Mutating a nanobody against a DUF4258 domain-containing protein

The surface this nanobody comes to cover is a patchwork of helix, strand and loop, where hydrophobic side chains lie among acidic residues and arginines. It belongs to the target, a DUF4258 domain-containing protein from Alphaproteobacteria. Every structure and binding effect described here is a computer prediction, not a measurement.

Target sequence: MREPERRIIEMRLEREKLERRIHELADVGEVAFGSHAIERMEERGISDVQVLRALKTGEIRGDVTPGDRPAEWKCKIVEKMRGMREIGVVTIVIRNKRLFIKTVEWEDLK

Starting nanobody: DVQLQESGGGLVQAGGSLRLSCAASGSNIRNFTKGWWRQAPGKEREFVARIVSSRLETLADSVKGRFTISIDSAENTLALQMNRLKPEDTAVYYCFARGQDDYWGQGTQVTVSS

In silico complex, binder last:
């Protein structure tokens, strides 16, 4: 296997591992909401139940980037809802032990 | 850092009411997921109530209809109104705030006598 192809496979495996960890943390309730996310939830009629469901079963979409502090990873989790609705949850995974919700949005309205 | 200080605990007769308060200092409590947990002697700490915003609150089944959780942003405090108290509500009640880190108060004793 050529070095670039091995690196792509390794990156995919790391994303899948992070995605599974996000699902686990959501299942046990290791979730904190930032003030910006709360404002967006109130403005857009998105409940904490919908956010938690998206974190439990959604998929990482787009890039995984470093967070503000060491051992933090920022990504967006997207979940399809009823009809054409999609909810996006911008999340920081902190030390592989907690989810900090930065913002939420309706992905289908972008 | 956030410091949390509970108040309002004490002894009350069954059927009575108490209001617990949690004063936060060091940061605005609106920036946290916050709530109340309790621990009875010999038992594990258990969830009581959580509030994300004034419109996003969750209570444990055992306290629904009896307890109310609220935020006073002007005073930077979290409150738990406890009505129709039962002996089973006897516990140390802990204020808790969750952000990038967790912060716990030292707890306040609530004792409900029959």
């Amino acid at each position: 296997m050529r070095e670039p192809e091995r690196r792509i496979i390794e990156m995919r495996l790391e994303r899948e591992k992070l995605e599974r960890r996000i699902h686990e943390l959501a299942d046990v309730g290791e979730v904190a909401f930032g003030s910006h996310a709360i404002e967006r939830m109130e403005e857009r009629g998105i409940s904490d139940v919908q956010v938690l469901r998206a974190l439990k079963t959604g998929e990482i979409r787009g890039d995984v980037t470093p967070g503000d502090r060491p051992a933090e990873w920022k990504c967006k989790i997207v979940e399809k809802m009823r009809g054409m609705r999609e909810i996006g949850v911008v999340t920081i995974v902190i030390r592989n032990k907690r989810l900090f919700i930065k913002t939420v949005e309706w992905e289908d309205l972008k | 850092d956030v410091q949390l200080q509970e108040s309002g605990g004490g002894l009350v007769q069954a059927g009575g009411s108490l209001r617990l308060s949690c004063a936060a200092s060091g940061s605005n409590i609106r920036n946290f997921t916050k709530g109340w947990w309790r621990q009875a002697p010999g038992k594990e700490r258990e969830f009581v109530a959580r509030i994300v915003s004034s419109r996003l609150e969750t209570l444990a089944d055992s306290v629904k209809g009896r307890f109310t959780i609220s935020i006073d942003s002007a005073e930077n405090t979290l409150a738990l109104q406890m009505n129709r108290l039962k002996p089973e509500d006897t516990a140390v009640y802990y204020c808790f705030a969750r952000g990038q880190d967790d912060y716990w108060g030292q707890g306040t004793q609530v004792t409900v006598s029959s």

Residues are numbered sequentially along each chain, not by an antibody scheme. Each variant is compared with the reference, the best design so far. The first reference is the starting nanobody, which cannot be placed reliably on the target.

1. The binder's Asn31 in CDR1 and Asp102 in CDR3 have no defined contacts yet. What happens when N31M and D102W make both larger and more hydrophobic? Result: The pair is predicted to weaken binding. The variant's pose is also uncertain, so contacts cannot say why.

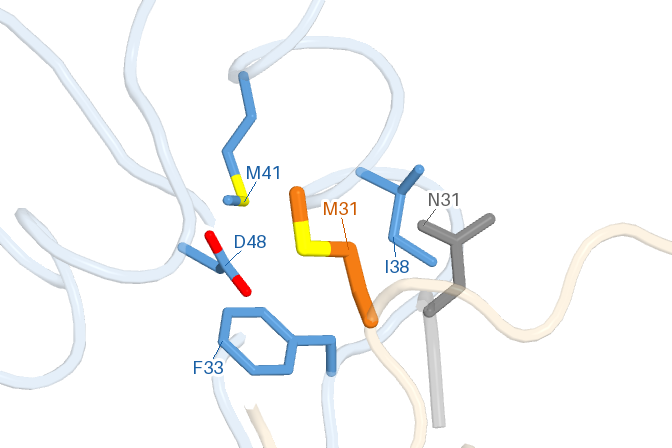
N31M near target Phe33, Ile38, Met41 and Asp48, with the old side chain gray, the new one orange and target residues blue. Each close-up shows one of several predicted models, with close polar atoms joined by dashes; the description keeps to bonds found in a majority of the models.

2. Leu56, in the binder's CDR2, likewise has no known partner. What is the effect of L56I, which moves the side chain's branch nearer the backbone? Result: The predicted effect is negative. Neither design has a dependable pose, leaving the cause open.

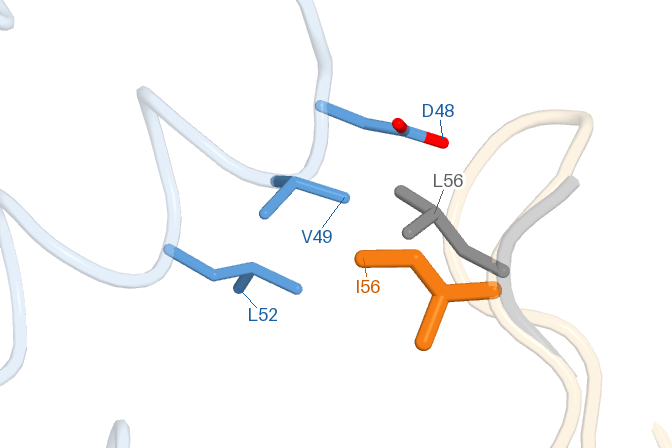
L56I with target Asp48, Val49 and Leu52.

3. R98Y and D102R remove one arginine from CDR3 and put another in place of an aspartate, at positions whose contacts are still undefined. How does this variant fare? Result: It is predicted to impair binding. Its placement remains unresolved, and the two mutations cannot be judged separately.

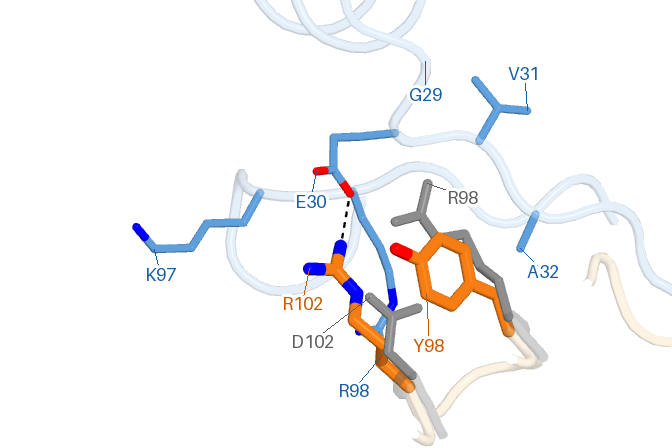
R98Y and D102R with target Gly29, Glu30, Ala32 and Arg98.

4. V52L adds one carbon to the binder's Val52, a CDR2 residue with no assignable contacts. What follows? Result: The mutation is predicted to strengthen binding, and the variant becomes the reference. A credible pose emerges, with Leu52 resting against target Phe33 and Ile38. Leucine probably reaches this hydrophobic patch better than the shorter valine.

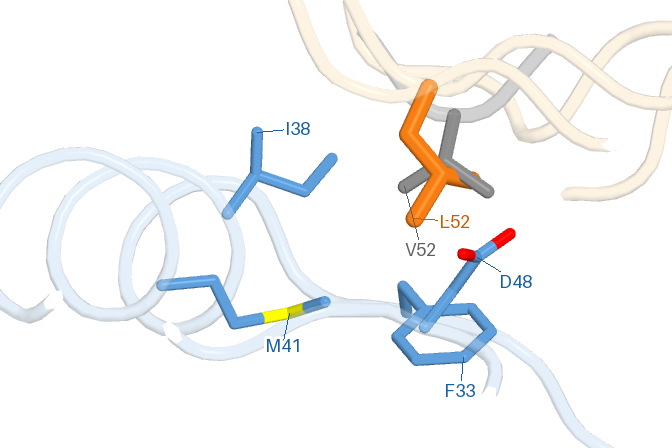
V52L with target Phe33, Ile38, Met41 and Asp48.

5. In this pose, binder Leu56 lies against target Met41 and Glu42. What does a positive charge, introduced by L56K, do here? Result: It is predicted to weaken binding greatly. The nanobody no longer docks convincingly. Leucine's nonpolar packing seems worth more than any attraction between lysine and the nearby acidic groups.

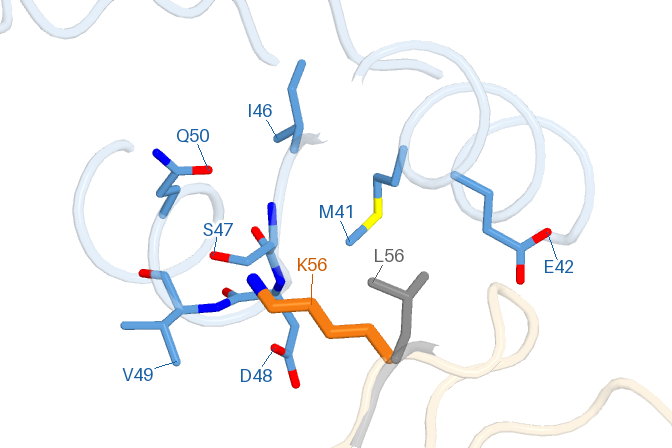
L56K with target Met41, Glu42, Ser47 and Asp48.

6. In CDR2, Arg55 forms a salt bridge with target Glu42, while its neighbor Leu56 touches target Met41 and Glu42. How do R55S and L56F act together? Result: The predicted effect is positive, and both are carried forward. Ser55 touches Glu42 without the bridge, and Phe56 spreads across target Ile38, Met41, Glu42, Ser47 and Asp48. Elsewhere, binder Gln100 gains a hydrogen bond to target Arg69 and contact with Ile94, and binder Asp101 pairs with target Arg95. Binder Thr58 loses its hydrogen bond to Asp48, while binder Asp102 is no longer near the like-charged target Glu30. The broad ring may help, but neither mutation is tested alone.

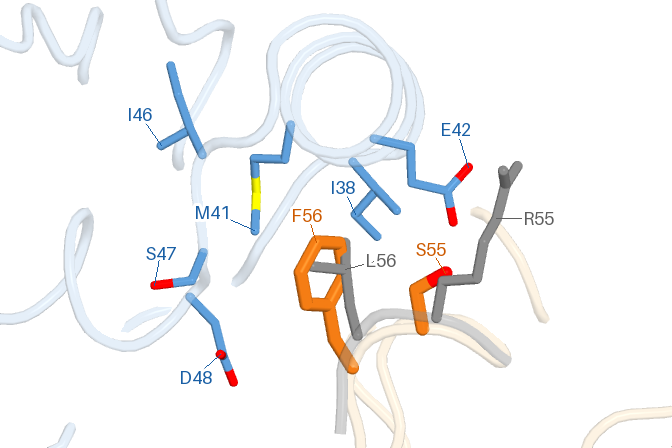
R55S and L56F with target Ile38, Met41, Glu42, Ser47 and Asp48.

7. Phe32 in the binder's CDR1 only grazes target Phe33. Does exchanging its ring for a branched chain, F32I, matter? Result: The exchange is predicted to impair binding. Ile32 makes equally marginal contact. Binder Asn31 now meets target Ser35, but binder Phe56 loses target Ile38, suggesting an indirect effect on how the loops sit.

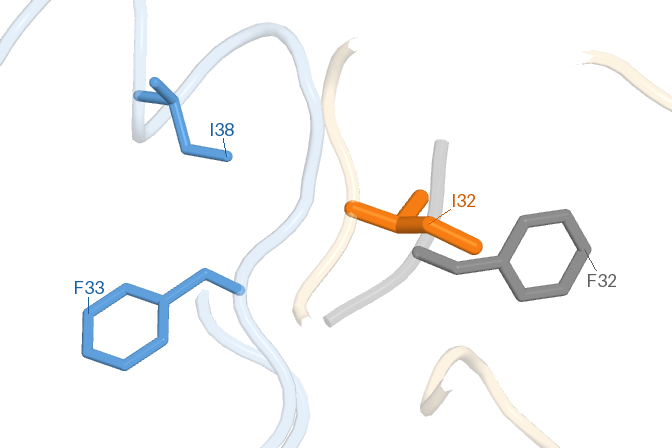
F32I with target Phe33 and Ile38.

8. The backbone of Gly99 in CDR3 makes a hydrogen bond to target Arg98. What does G99A do by adding a methyl group? Result: The predicted effect is negative. Ala99 merely brushes target Ala32, Arg98 and Phe100, and the hydrogen bond is gone. Binder Ser55 and Phe56 also lose target Glu42 and Ile38, respectively. Glycine may permit a backbone shape that side chains disfavor.

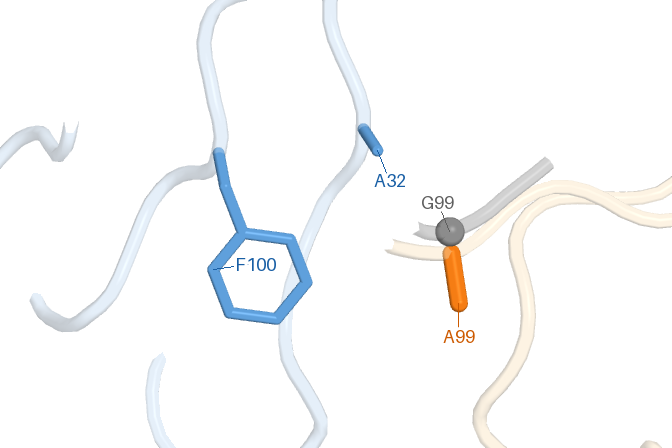
G99A with target Ala32 and Phe100.

9. The binder's own Arg98, in CDR3, hydrogen-bonds to the backbone of target Gly29 and lies against target Ala32 and Arg98, bringing like charges together. What if R98Q makes it neutral? Result: This is predicted to weaken binding. Gln98 keeps only the contact with target Arg98, and the pose shifts. New polar contacts form elsewhere, but binder Thr33 and Ser53 lose hydrogen bonds and binder Leu52 leaves target Ile38. Arginine's reach and hydrogen bond apparently outweigh the repulsion.

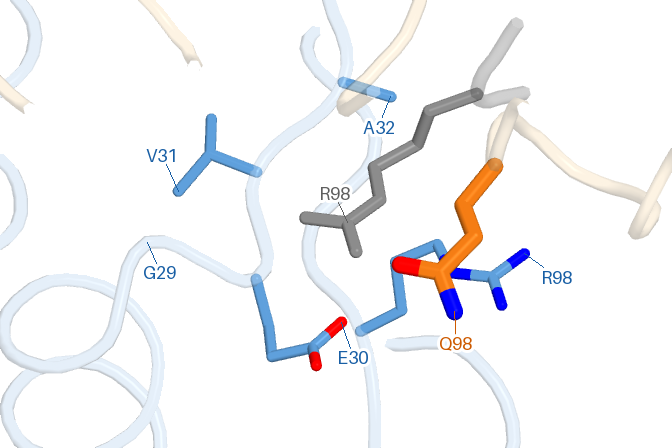
R98Q with target Gly29, Glu30, Val31, Ala32 and Arg98.

10. Thr33 in the binder's CDR1 hydrogen-bonds to the backbone of target Phe33. How does T33N, offering an amide instead of a hydroxyl, compare? Result: It is predicted to improve binding and joins the reference. Asn33 keeps the hydrogen bond and also nestles against target Ala32 and Phe33. That added packing is the likely benefit.

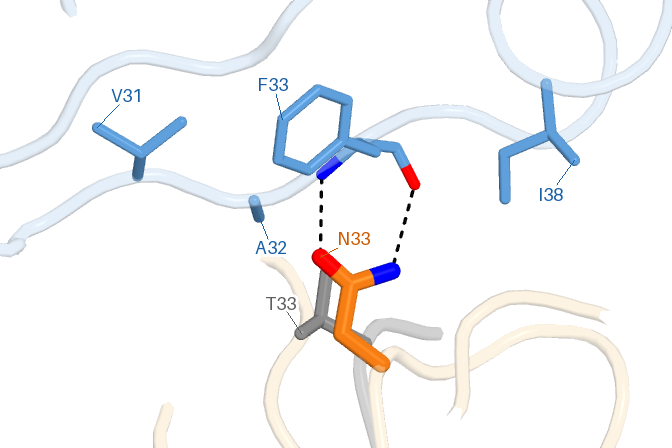
T33N with target Val31, Ala32, Phe33 and Ile38.

11. Binder Asn33 now holds target Ala32 and Phe33, while binder Phe56 covers target Ile38, Met41, Glu42 and Asp48. What comes of N33W with F56R? Result: The predicted effect is strongly negative. No trustworthy pose remains. Tryptophan may be too bulky, and arginine may suit position 56 as poorly as lysine, but either could be responsible.

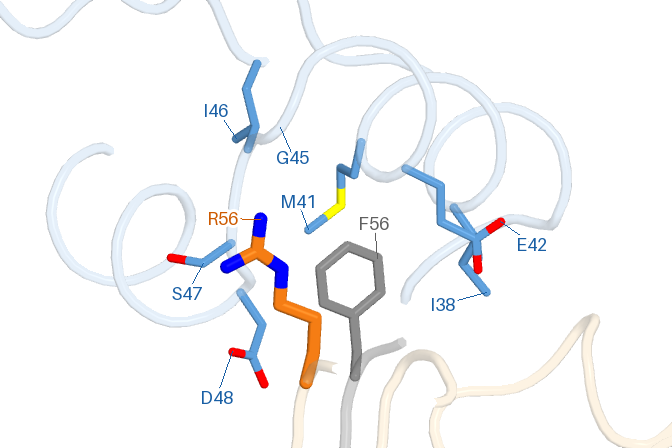
F56R with target Ile38, Met41, Glu42 and Asp48.

12. In the current reference, neither Phe32 nor Lys34 of CDR1 touches the target consistently. What happens when F32Y adds a hydroxyl and K34M removes a charge? Result: Together they are predicted to strengthen binding greatly, and both are kept. Tyr32 and Met34 also lack steady target contacts, so the interface does not explain the gain. One or both might stabilize the nanobody's own structure around CDR1.

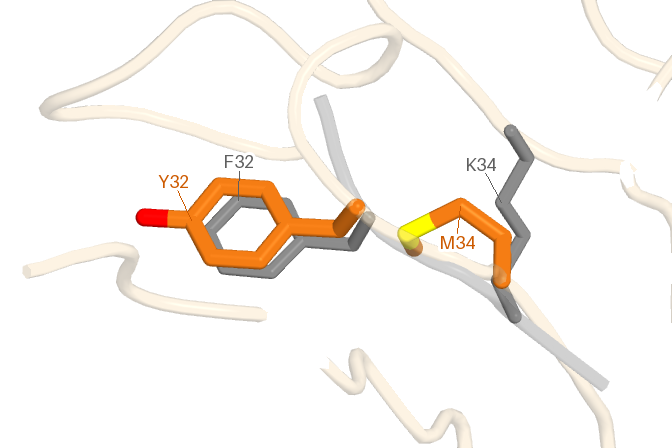
F32Y and K34M, with no target residue near enough to draw.

13. Binder Arg98 still engages target Gly29, Ala32 and Arg98. How does an aromatic ring serve there, in R98F? Result: The mutation is predicted to impair binding severely. Phe98 touches only target Arg98, and the nanobody shifts. Binder Gln100 and Asp101 find new contacts, while binder Leu52 and Ser55 lose target Ile38 and Glu42, respectively. As with glutamine, losing the bond to Gly29 may remove an anchor.

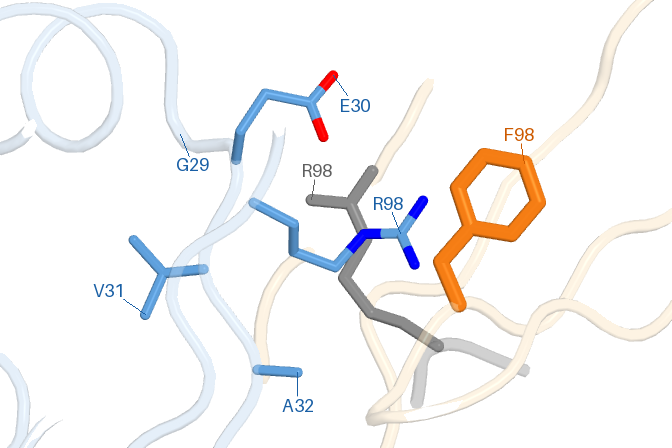
R98F with target Gly29, Glu30, Val31, Ala32 and Arg98.

14. Asp102 in CDR3 forms a salt bridge with target Arg98. What is the effect of D102N, similar in shape but uncharged? Result: The predicted effect is negative. Asn102 hydrogen-bonds to target Glu30 instead, and target Arg98 also loses its packing with binder Arg98 and its bond to binder Gly99. The bridge probably holds that target arginine in position.

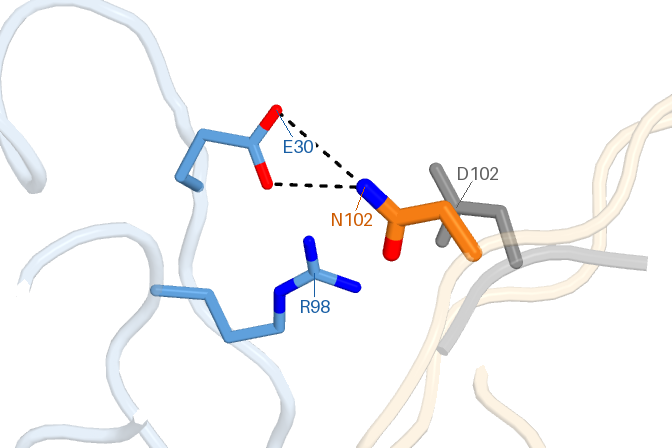
D102N with target Glu30 and Arg98.

15. Binder Leu52 sits against target Phe33 and Ile38. How does its isomer perform, in L52I? Result: The swap is predicted to weaken binding sharply. Ile52 touches the same residues, so the contacts offer no explanation. Branching next to the backbone, which isoleucine shares with the original valine, may fit poorly here.

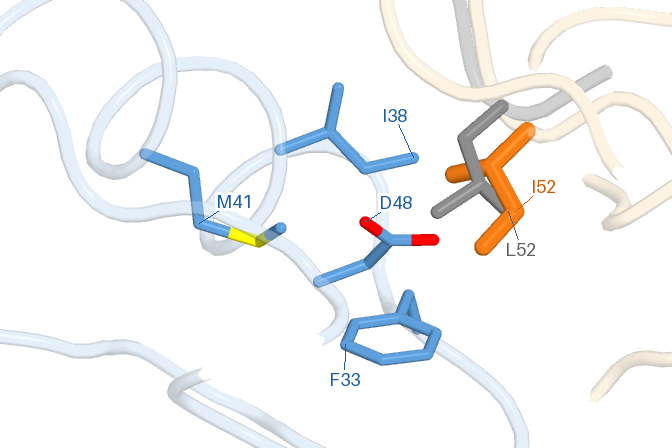
L52I with target Phe33, Ile38, Met41 and Asp48.

16. Binder Asp102 remains paired with target Arg98. What does D102R do on its own? Result: Reversing the charge is predicted to impair binding greatly. The pose becomes uncertain, plausibly because attraction turns to repulsion where two arginines already lie close together.

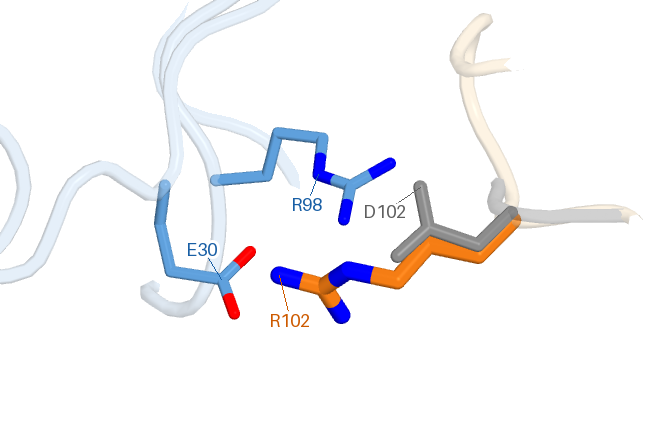
D102R with target Glu30 and Arg98.

17. Binder Leu52 contacts target Phe33 and Ile38, and binder Gly99 bonds through its backbone to target Arg98. What follows from L52M with G99F? Result: The predicted effect is large and negative. Met52 keeps both partners, while Phe99 trades the hydrogen bond for contact with target Phe100. Binder Asn33 loses target Ala32, and binder Arg50 loses its salt bridge to target Asp48. Given G99A, replacing glycine is a plausible cause, though methionine may contribute.

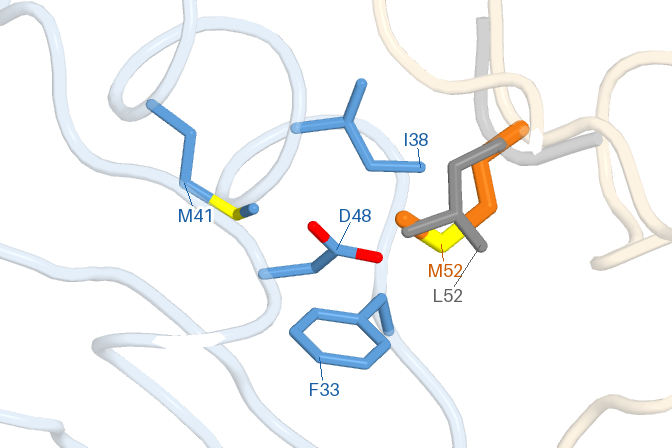
L52M with target Phe33, Ile38, Met41 and Asp48.

18. D102E keeps the charge with which binder Asp102 meets target Arg98, but adds a carbon. What does the extra length do? Result: It is predicted to weaken binding substantially. Glu102 retains the salt bridge and lies against Arg98, but CDR3's contacts rearrange. Binder Gln100 exchanges its hydrogen bond to target Arg69 for one from its backbone to target Arg98, and binder Asp101 switches from target Arg95 to Arg69. Binder Ser55 also loses target Glu42. The longer chain seems to preserve its own bridge at its neighbors' expense.

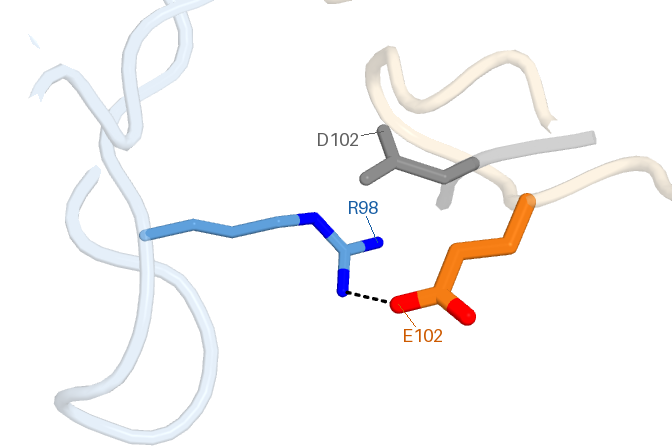
D102E with target Arg98.

The best design overall is variant 12, carrying F32Y, T33N, K34M, V52L, R55S and L56F. It is predicted to bind far better than the starting nanobody, with a confidently modelled interface.

Final sequence: DVQLQESGGGLVQAGGSLRLSCAASGSNIRNYNMGWWRQAPGKEREFVARILSSSFETLADSVKGRFTISIDSAENTLALQMNRLKPEDTAVYYCFARGQDDYWGQGTQVTVSS

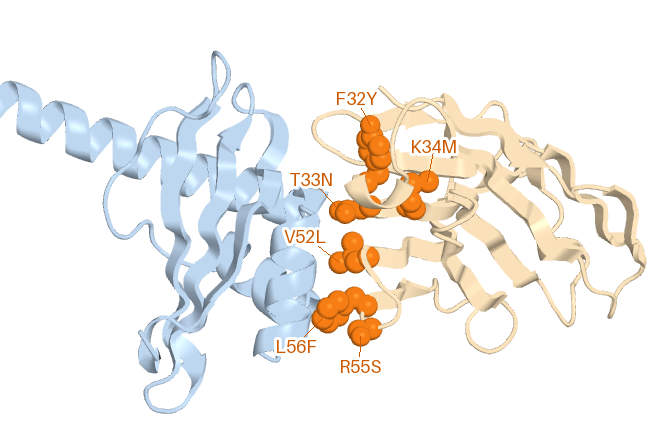
The final complex, with the target pale blue, the binder pale orange and side chains that differ from the start as orange spheres.

Against this target, the predictions favor well-shaped hydrophobic side chains in CDR2: leucine at 52 on target Phe33 and Ile38, and phenylalanine at 56, introduced alongside Ser55, over target Met41, Glu42, Ser47 and Asp48. Binder Arg50 and Ser53 add polar links to target Asp48 and Glu42. In CDR1 they favor asparagine at 33, which both packs and bonds to the target backbone, plus the Tyr32 and Met34 pair, whose benefit appears indirect.

In CDR3 they favor a precise polar network: arginine at 98 reaching target Gly29, glycine at 99 and aspartate at 102 holding target Arg98, and Gln100 and Asp101 engaging target Arg69 and Arg95. They disfavor branching next to the backbone at 52 or 56, positive charge at 56, a side chain at 99, glutamine or phenylalanine at 98, and a change of charge or length at 102.